# Shaping an antibody interface against RNA-free ribonuclease P

A lone phenylalanine stands out among the arginines and carboxylates of a mostly helical site on RNA-free ribonuclease P from *Hyperthermus butylicus*. The binder is an antibody Fv, numbered sequentially along each chain rather than by an antibody scheme. All structures and outcomes here are model predictions, plausible but untested.

Target: MAEARLQRLLRVYVLDTSALTDTRLRSLLGSGSLDEAVRRFAELIASVRIAYGVEVYMPPTVYEEARRFLLSNGVTVQSFEALAAWITIKPPTRHEIRIPASIVRDYVEEVRARLARGLRVAEEHVRRAFEAGGLYAAETASREARREKLGAIIRGLRERYREATRHGMLDSVEDLDAVLLALEVRGVLVSNDEGVRRFAEALGVISIDPPKFISVLQGLLRHSKTGGVAREEAHSTS

Starting Fv: VH: EVQLLESGGGLVQPGGSLRLSCAASGFTFSDYAMSWVRQAPGKGLEWVSAISGSGGYTYYADSVKGRFTISRDNSKNTLYLQMNSLRAEDTAVYYCARHSEGVRDYYFDYWGQGTLVTVSS VL: NFMLTQPHSVSESPGKTVTISCTRSSGEIASDYVQWYQQRPGSSPTTVIYEDDQRPSGVPDRFSGSIDSSSNSASLTISGLKTEDEADYYCQSYDYDNYVVFGGGTKLTVL

Folding the sequences together gives this model.
Amino acid sequence: MAEARLQRLLRVYVLDTSALTDTRLRSLLGSGSLDEAVRRFAELIASVRIAYGVEVYMPPTVYEEARRFLLSNGVTVQSFEALAAWITIKPPTRHEIRIPASIVRDYVEEVRARLARGLRVAEEHVRRAFEAGGLYAAETASREARREKLGAIIRGLRERYREATRHGMLDSVEDLDAVLLALEVRGVLVSNDEGVRRFAEALGVISIDPPKFISVLQGLLRHSKTGGVAREEAHSTS
Amino acid sequence: EVQLLESGGGLVQPGGSLRLSCAASGFTFSDYAMSWVRQAPGKGLEWVSAISGSGGYTYYADSVKGRFTISRDNSKNTLYLQMNSLRAEDTAVYYCARHSEGVRDYYFDYWGQGTLVTVSS
Amino acid sequence: NFMLTQPHSVSESPGKTVTISCTRSSGEIASDYVQWYQQRPGSSPTTVIYEDDQRPSGVPDRFSGSIDSSSNSASLTISGLKTEDEADYYCQSYDYDNYVVFGGGTKLTVL
């Protein structure tokens, strides 16, 4: 396989929100602030677009989520718009995308398994509340002490329930849109979310994490500096 | 009348590879998640890997991750385990096991007879 | 991942009752269902308890399972011991990432 043809096959990427919110982004881009990291990310994407025609996509739902996060965390509108100028915002064509029924069946079984675990967590915390509130002991404890104990049990229930039912699972429409767009455009999904990546890979979508994505783009630019060319047939010295 | 029949075990040197097969019959294979479970001679059961009914979701024990690959061919009703970079501690009887369905999703309701893998110099 | 710890061996006379424990090292025993498997010498495992305390069809009612949240353990109880109960017994559970965990196994000897 010719190097230029391989580089063309690595031309399309789809970002989910985690690609822009990954805490490692600042250090990987050598930046002291998130705003500076966003500007450097924009420069990186622009450079590979210009040198190799690398396309970066994002669904509108992911775009809006990422925008809210970044602006709320000190990124200026100017820096965000500089990044967005190099990203193609495109909704997946949901009504034309087909998913094998067996993949949907597997997803349903995963949901059922996680709901069963959530029920077990709930039952355990009901048992804890009953024991802590035992008719006799509850009558002797102060009202404040009983309220604090109940609050701690409820907080524990919420945390354990979330872990049991949602950890490592595709559970948002924004994440689904990123996967669907990657499937549609035959792009590589960029995400650090294990549930999102697992679902994408079940559909045959290649996925990488944000550190690997940055490494790949930086590697392309190093190749460009050593005399690479922008198109397949131009891999010669022309 | 559920039947699971493992094959492909044998003697192999450290660093070598083997591919195990499990032929399934008596049920709709693609509706069931499957696991490989191993048992070293004289030792207990150790879970190795699992795969969803479609084959789209795979799971691995830390001890085999990166070296073993579980797969299935639903058109042939066959479960596979590709074992690479074999080590002496991989020596075991390897069982094919079916996951229960419904509210019983997490127990192994049927097991094969097992196939012996020996990794020795 | 967590570990499930079982006694290495237990023994008891025919007609008596034995209890095999299965203690979870981290996380809560009640968070995930516990299964129990019986393995006779030279045979594949078979299920004797699933979902903490349920028996598959064909398993005698002298086999029972239970959960104790205060000791963070599960138990298999076999009453009216018979010589054919002599086997290895394994508990099994799941973590929230769908990893399957087996206990180390208990050899039951019926004297």

The starting Fv has no reliable placement on the target.

## Light-chain D32N

This substitution neutralizes D32 in CDR-L1, whose contacts cannot be assigned. The predicted effect is nil: the Fv remains unplaced, and the start is retained.

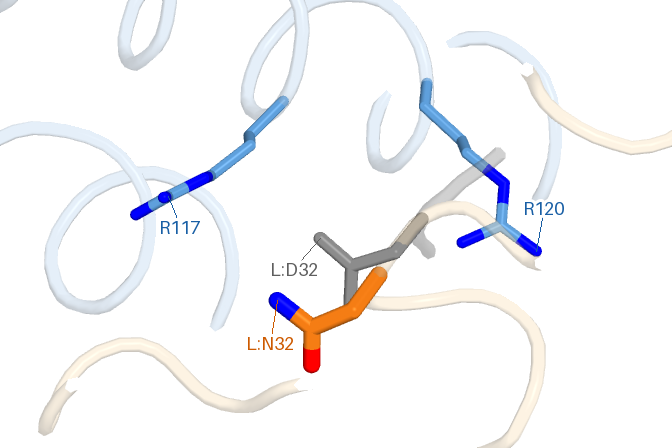
Light-chain D32N near target R117 and R120, with the old side chain gray, the new one orange and target residues blue. These views use one predicted model apiece and draw its polar contacts as dashes; the text counts only contacts that most of the models share.

## Light-chain E28S + Y99L

CDR-L1 loses an acid and CDR-L3 an aromatic ring, neither with known partners. The modelled result is just as poor, with no trustworthy contacts to interpret, so neither substitution is kept.

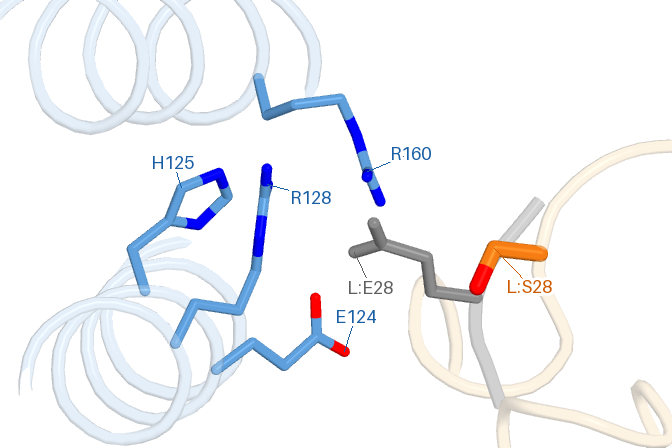
Light-chain E28S near target E124, R128 and R160.

## Heavy-chain S52K + Y57F + light-chain Y99L

CDR-H2 gains a lysine and loses a tyrosine hydroxyl, alongside the CDR-L3 leucine. The old residues have no assignable contacts. The modelled interface improves greatly, making this the best design so far.

Heavy-chain K52 lies against target D106 and forms a salt bridge with E110. Heavy-chain F57 nestles among target I103, D106, R198, F199 and A202, while light-chain L99 makes no lasting contact. A cation beside two acids and a phenyl ring in a partly hydrophobic patch plausibly anchor the Fv, though no substitution is isolated.

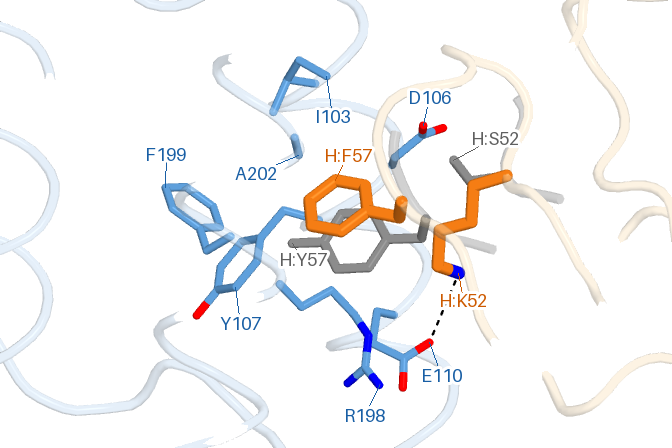
Heavy-chain S52K + Y57F with target I103, D106, E110, R198, F199 and A202.

## Heavy-chain T58K + light-chain S31D

Heavy-chain T58 in CDR-H2 has a backbone hydrogen bond with target R198, and light-chain S31 in CDR-L1 grazes target R117, R120 and V121. The pair is computed to be about neutral and is not kept.

The backbone bond survives. Light-chain D31 pairs with target R160, but light-chain E28 loses that same partner, suggesting an even trade.

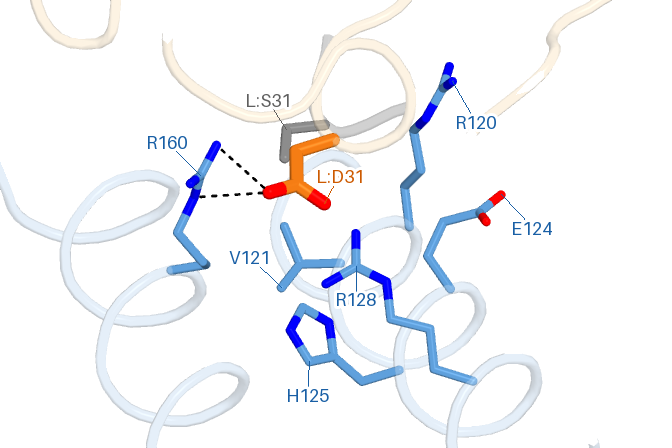
Light-chain S31D near target V121, R128 and R160.

## Light-chain E28D + D97S

Light-chain E28 bridges target R128 and R160, while light-chain D97 in CDR-L3 hydrogen-bonds to target H167 near the acidic E194. The prediction hardly moves, and both substitutions are dropped.

The shorter D28 keeps only the R128 salt bridge and sits near target E124. S97 retains the hydrogen bond without the repulsion, so gains and losses may cancel.

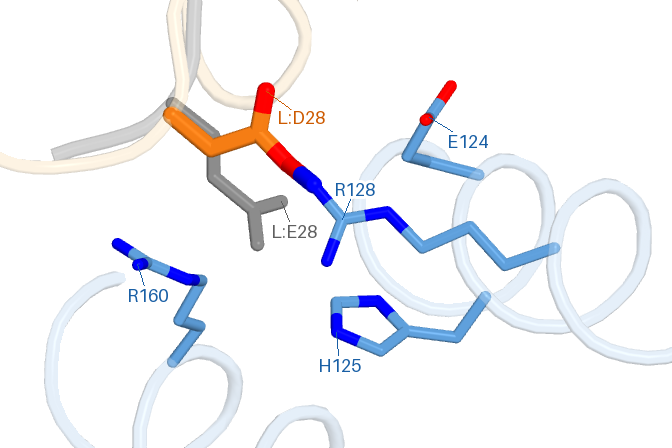
Light-chain E28D near target E124, R128 and R160.

## Heavy-chain T58K + R104P + light-chain E28D + D32N

Heavy-chain T58 bonds to target R198, and heavy-chain R104 in CDR-H3 rests against target A116. Light-chain E28 bridges its two arginines, and light-chain D32 skims target R117 and R120. The predicted effect is slightly positive, and all four substitutions carry forward.

Both heavy-chain contacts persist. Light-chain D28 pairs only with target R128, and light-chain N32 gains a backbone hydrogen bond to target R120. That bond may help, but the gain belongs to the combination.

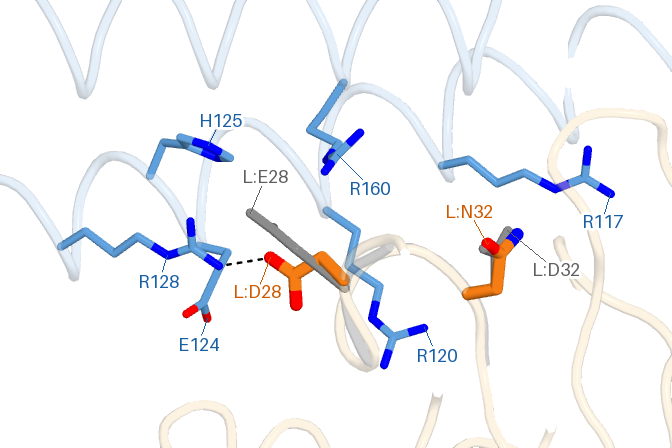
Light-chain E28D + D32N with target R117, R120, R128 and R160.

## Heavy-chain P104R + light-chain G27K + D97S

Heavy-chain P104 touches target A116, light-chain G27 in CDR-L1 brushes target R160, and light-chain D97 lies near target E194. The modelled interface holds level, leaving the best design so far unchanged.

Light-chain K27 pairs with target E163, and S97 bonds to target H167. Lost light-chain bonds to target R120 may offset these gains.

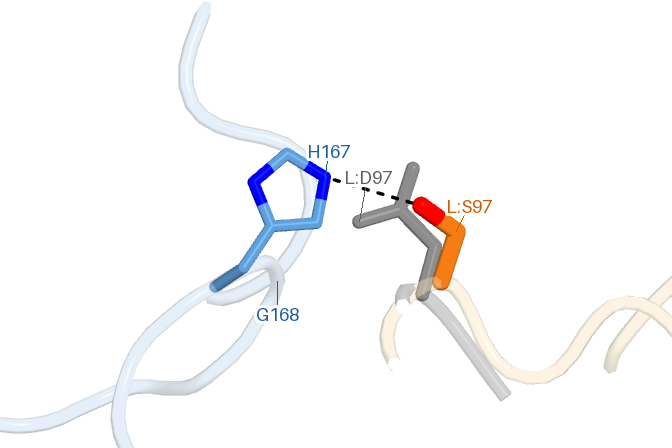
Light-chain D97S beside target H167 and G168.

## Light-chain S31D + D53N + D97S

Light-chain S31 has only glancing contacts, D53 in CDR-L2 has no stable partner, and D97 neighbors target E194. With an essentially neutral predicted effect, the set is left behind.

Light-chain D31 forms a salt bridge with target R160, S97 bonds to target H167, and N53 stays unengaged. Light-chain N32 loses its bond to target R120, so contacts seem merely redistributed.

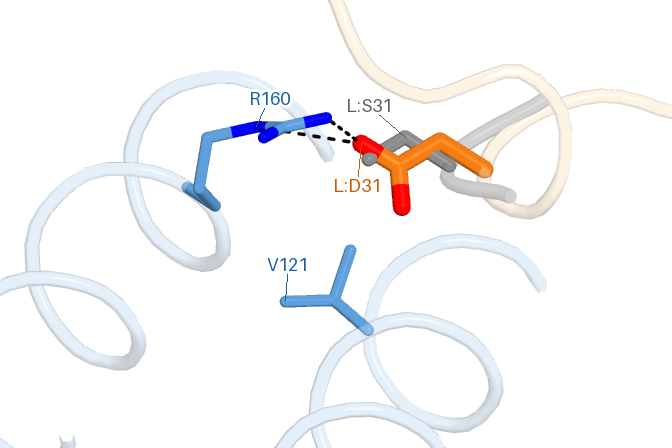
Light-chain S31D with target V121 and R160.

## Light-chain G27K + S31D + N98D

Light-chain G27 and S31 scarcely reach the target, whereas N98 in CDR-L3 hydrogen-bonds to target E110 and R117. This design is computed to be about equal to the best design so far and is not adopted.

Light-chain D98 gains salt bridges to target R114 and R117 but faces the acidic E110, which probably blunts the benefit. Light-chain D31 meets target V121, and K27 remains marginal.

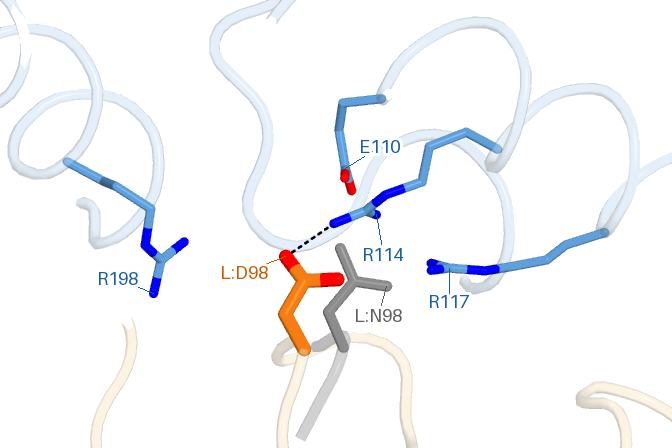
Light-chain N98D among target E110, R114 and R117.

## Heavy-chain P104R + light-chain G27K + S31D + D53N + V100W

Heavy-chain P104 contacts target A116. Light-chain G27 and S31 graze the surface around target R160, while D53 and the CDR-L3 residue V100 have no persistent partners. The modelled interface improves slightly, and this becomes the best design so far.

Light-chain K27 pairs with target E163, and light-chain D31 with target R128. Heavy-chain D31 gains a salt bridge to target R105, and heavy-chain V103 meets target R112 and A113, although light-chain N32 and N98 lose hydrogen bonds. The other three new residues make no stable target contact. Charge matching may contribute, but G27K + S31D brings no gain in the preceding design, so context appears to matter.

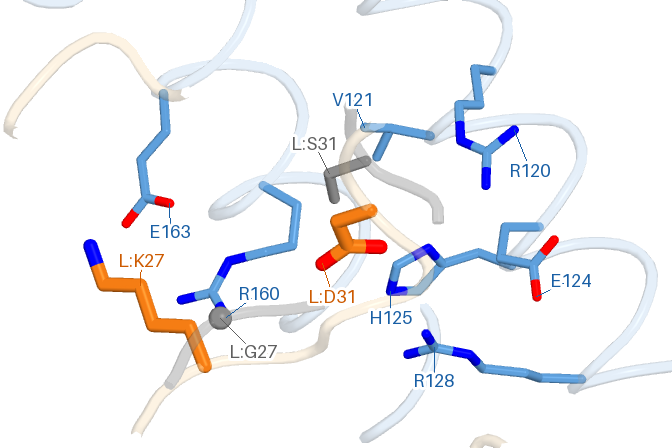
Light-chain G27K + S31D with target R128, R160 and E163.

## Heavy-chain S54N + Y106R + light-chain Y33Q

Heavy-chain S54 in CDR-H2 fits against target S102 and I103 and hydrogen-bonds to D106. Heavy-chain Y106 in CDR-H3 brushes target R117, and light-chain Y33 in CDR-L1 leans on target R120. The trio is computed to be slightly unfavorable and is discarded.

Heavy-chain N54 keeps the hydrogen bonds, and light-chain Q33 still touches target R120. However, heavy-chain N54 and F57 both lack contact with target I103, and heavy-chain R106 sits against target R117. Looser packing and charge repulsion could each outweigh new backbone bonds to target D106.

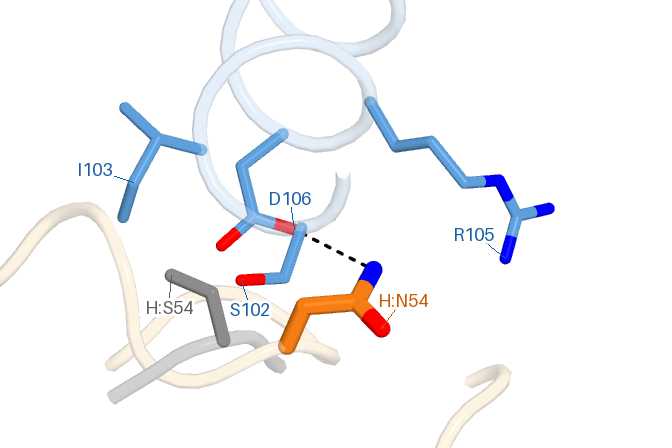
Heavy-chain S54N with target S102, I103 and D106.

## Light-chain A30K

A30 in CDR-L1 has a backbone hydrogen bond with target R120 and touches target E124. The predicted effect is negligible, so alanine stays.

Lysine preserves both contacts but forms no salt bridge with E124, which may be why the added charge earns nothing.

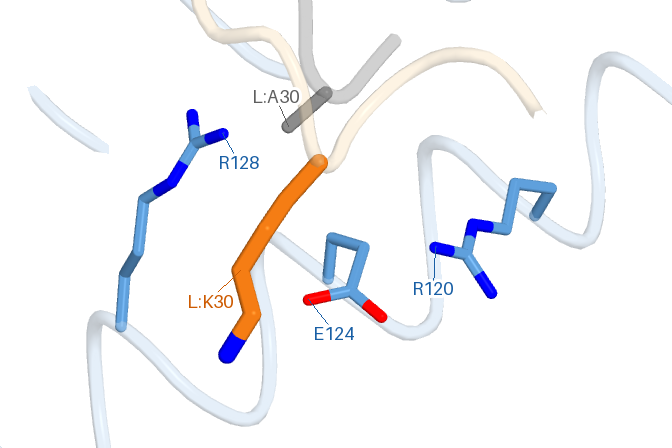
Light-chain A30K near target R120, E124 and R128.

## Light-chain D97S + N98D

Light-chain D97 now rests against target H167 and hydrogen-bonds to it, while N98 has no regular partner. The modelled interface is about unchanged, and neither substitution is retained.

S97 touches the histidine without the bond, and D98 finds no partner, suggesting that both positions are fairly tolerant.

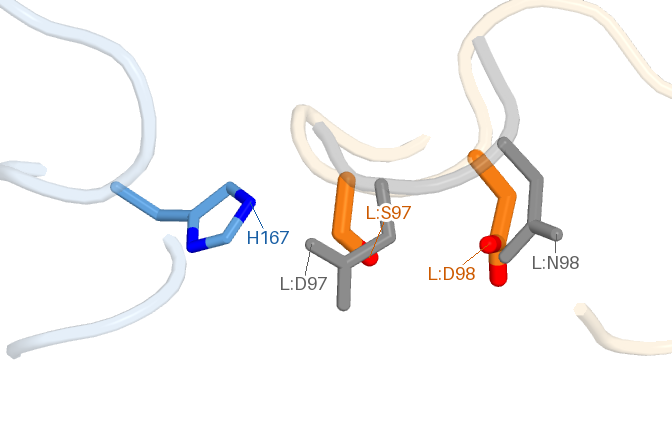
Light-chain D97S + N98D with target H167.

## Light-chain D97S + N98D + W100V

The same pair comes with a reversal at light-chain W100. Of the old residues, only D97 steadily engages the target, at H167. The predicted effect is slightly negative, and the design is set aside.

Light-chain S97 only brushes target H167, D98 approaches target E110, and light-chain K27 nears target R160. Since only W100V distinguishes this design from the previous one, tryptophan seems mildly helpful here. Direct contacts do not explain this, but it may support the loop's shape.

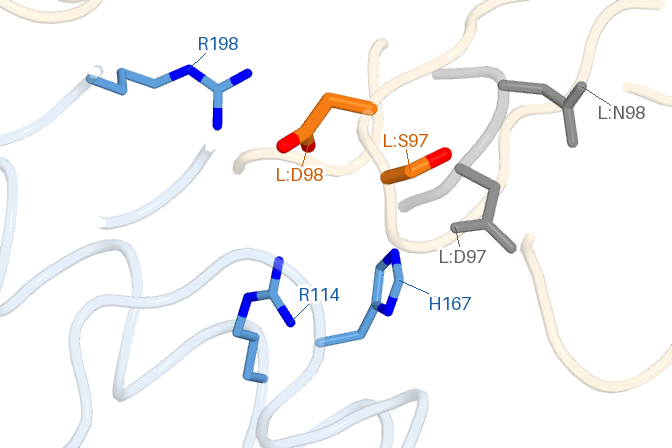
Light-chain D97S + N98D with target R114, H167 and R198.

## The resulting design

The best design overall carries heavy-chain S52K + Y57F + T58K and light-chain G27K + E28D + S31D + D32N + D53N + Y99L + V100W, with heavy-chain R104 restored. Its interface is confidently predicted, and it is computed to be far more favorable than the start.

Final Fv: VH: EVQLLESGGGLVQPGGSLRLSCAASGFTFSDYAMSWVRQAPGKGLEWVSAIKGSGGFKYYADSVKGRFTISRDNSKNTLYLQMNSLRAEDTAVYYCARHSEGVRDYYFDYWGQGTLVTVSS VL: NFMLTQPHSVSESPGKTVTISCTRSSKDIADNYVQWYQQRPGSSPTTVIYEDNQRPSGVPDRFSGSIDSSSNSASLTISGLKTEDEADYYCQSYDYDNLWVFGGGTKLTVL

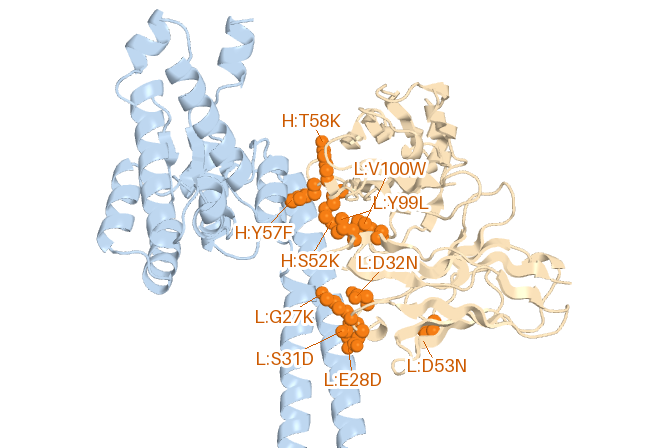
The whole complex, with the target pale blue, the binder pale orange and side chains that differ from the start as orange spheres.

## What this target wants

The predictions favor a CDR-H2 with a hydrophobic ring at heavy-chain 57, against target I103, F199 and A202, and a cation at heavy-chain 52, beside target D106 and E110. Both arrive in the only large improvement.

Elsewhere, the favored design meets target arginines with acids: heavy-chain D31 and D105 face R105 and R117, light-chain D28 and D31 face R128, and light-chain D52 faces R120. Light-chain Y33, Y94 and Y96 lie along target arginines, light-chain K27 complements target E163, and light-chain W100 may help indirectly.

The predictions mildly discourage heavy-chain S54N + Y106R + light-chain Y33Q, which loosens contact with target I103 and puts a cation beside target R117. They also give little reason to chase extra salt bridges that displace existing ones or bring like charges together.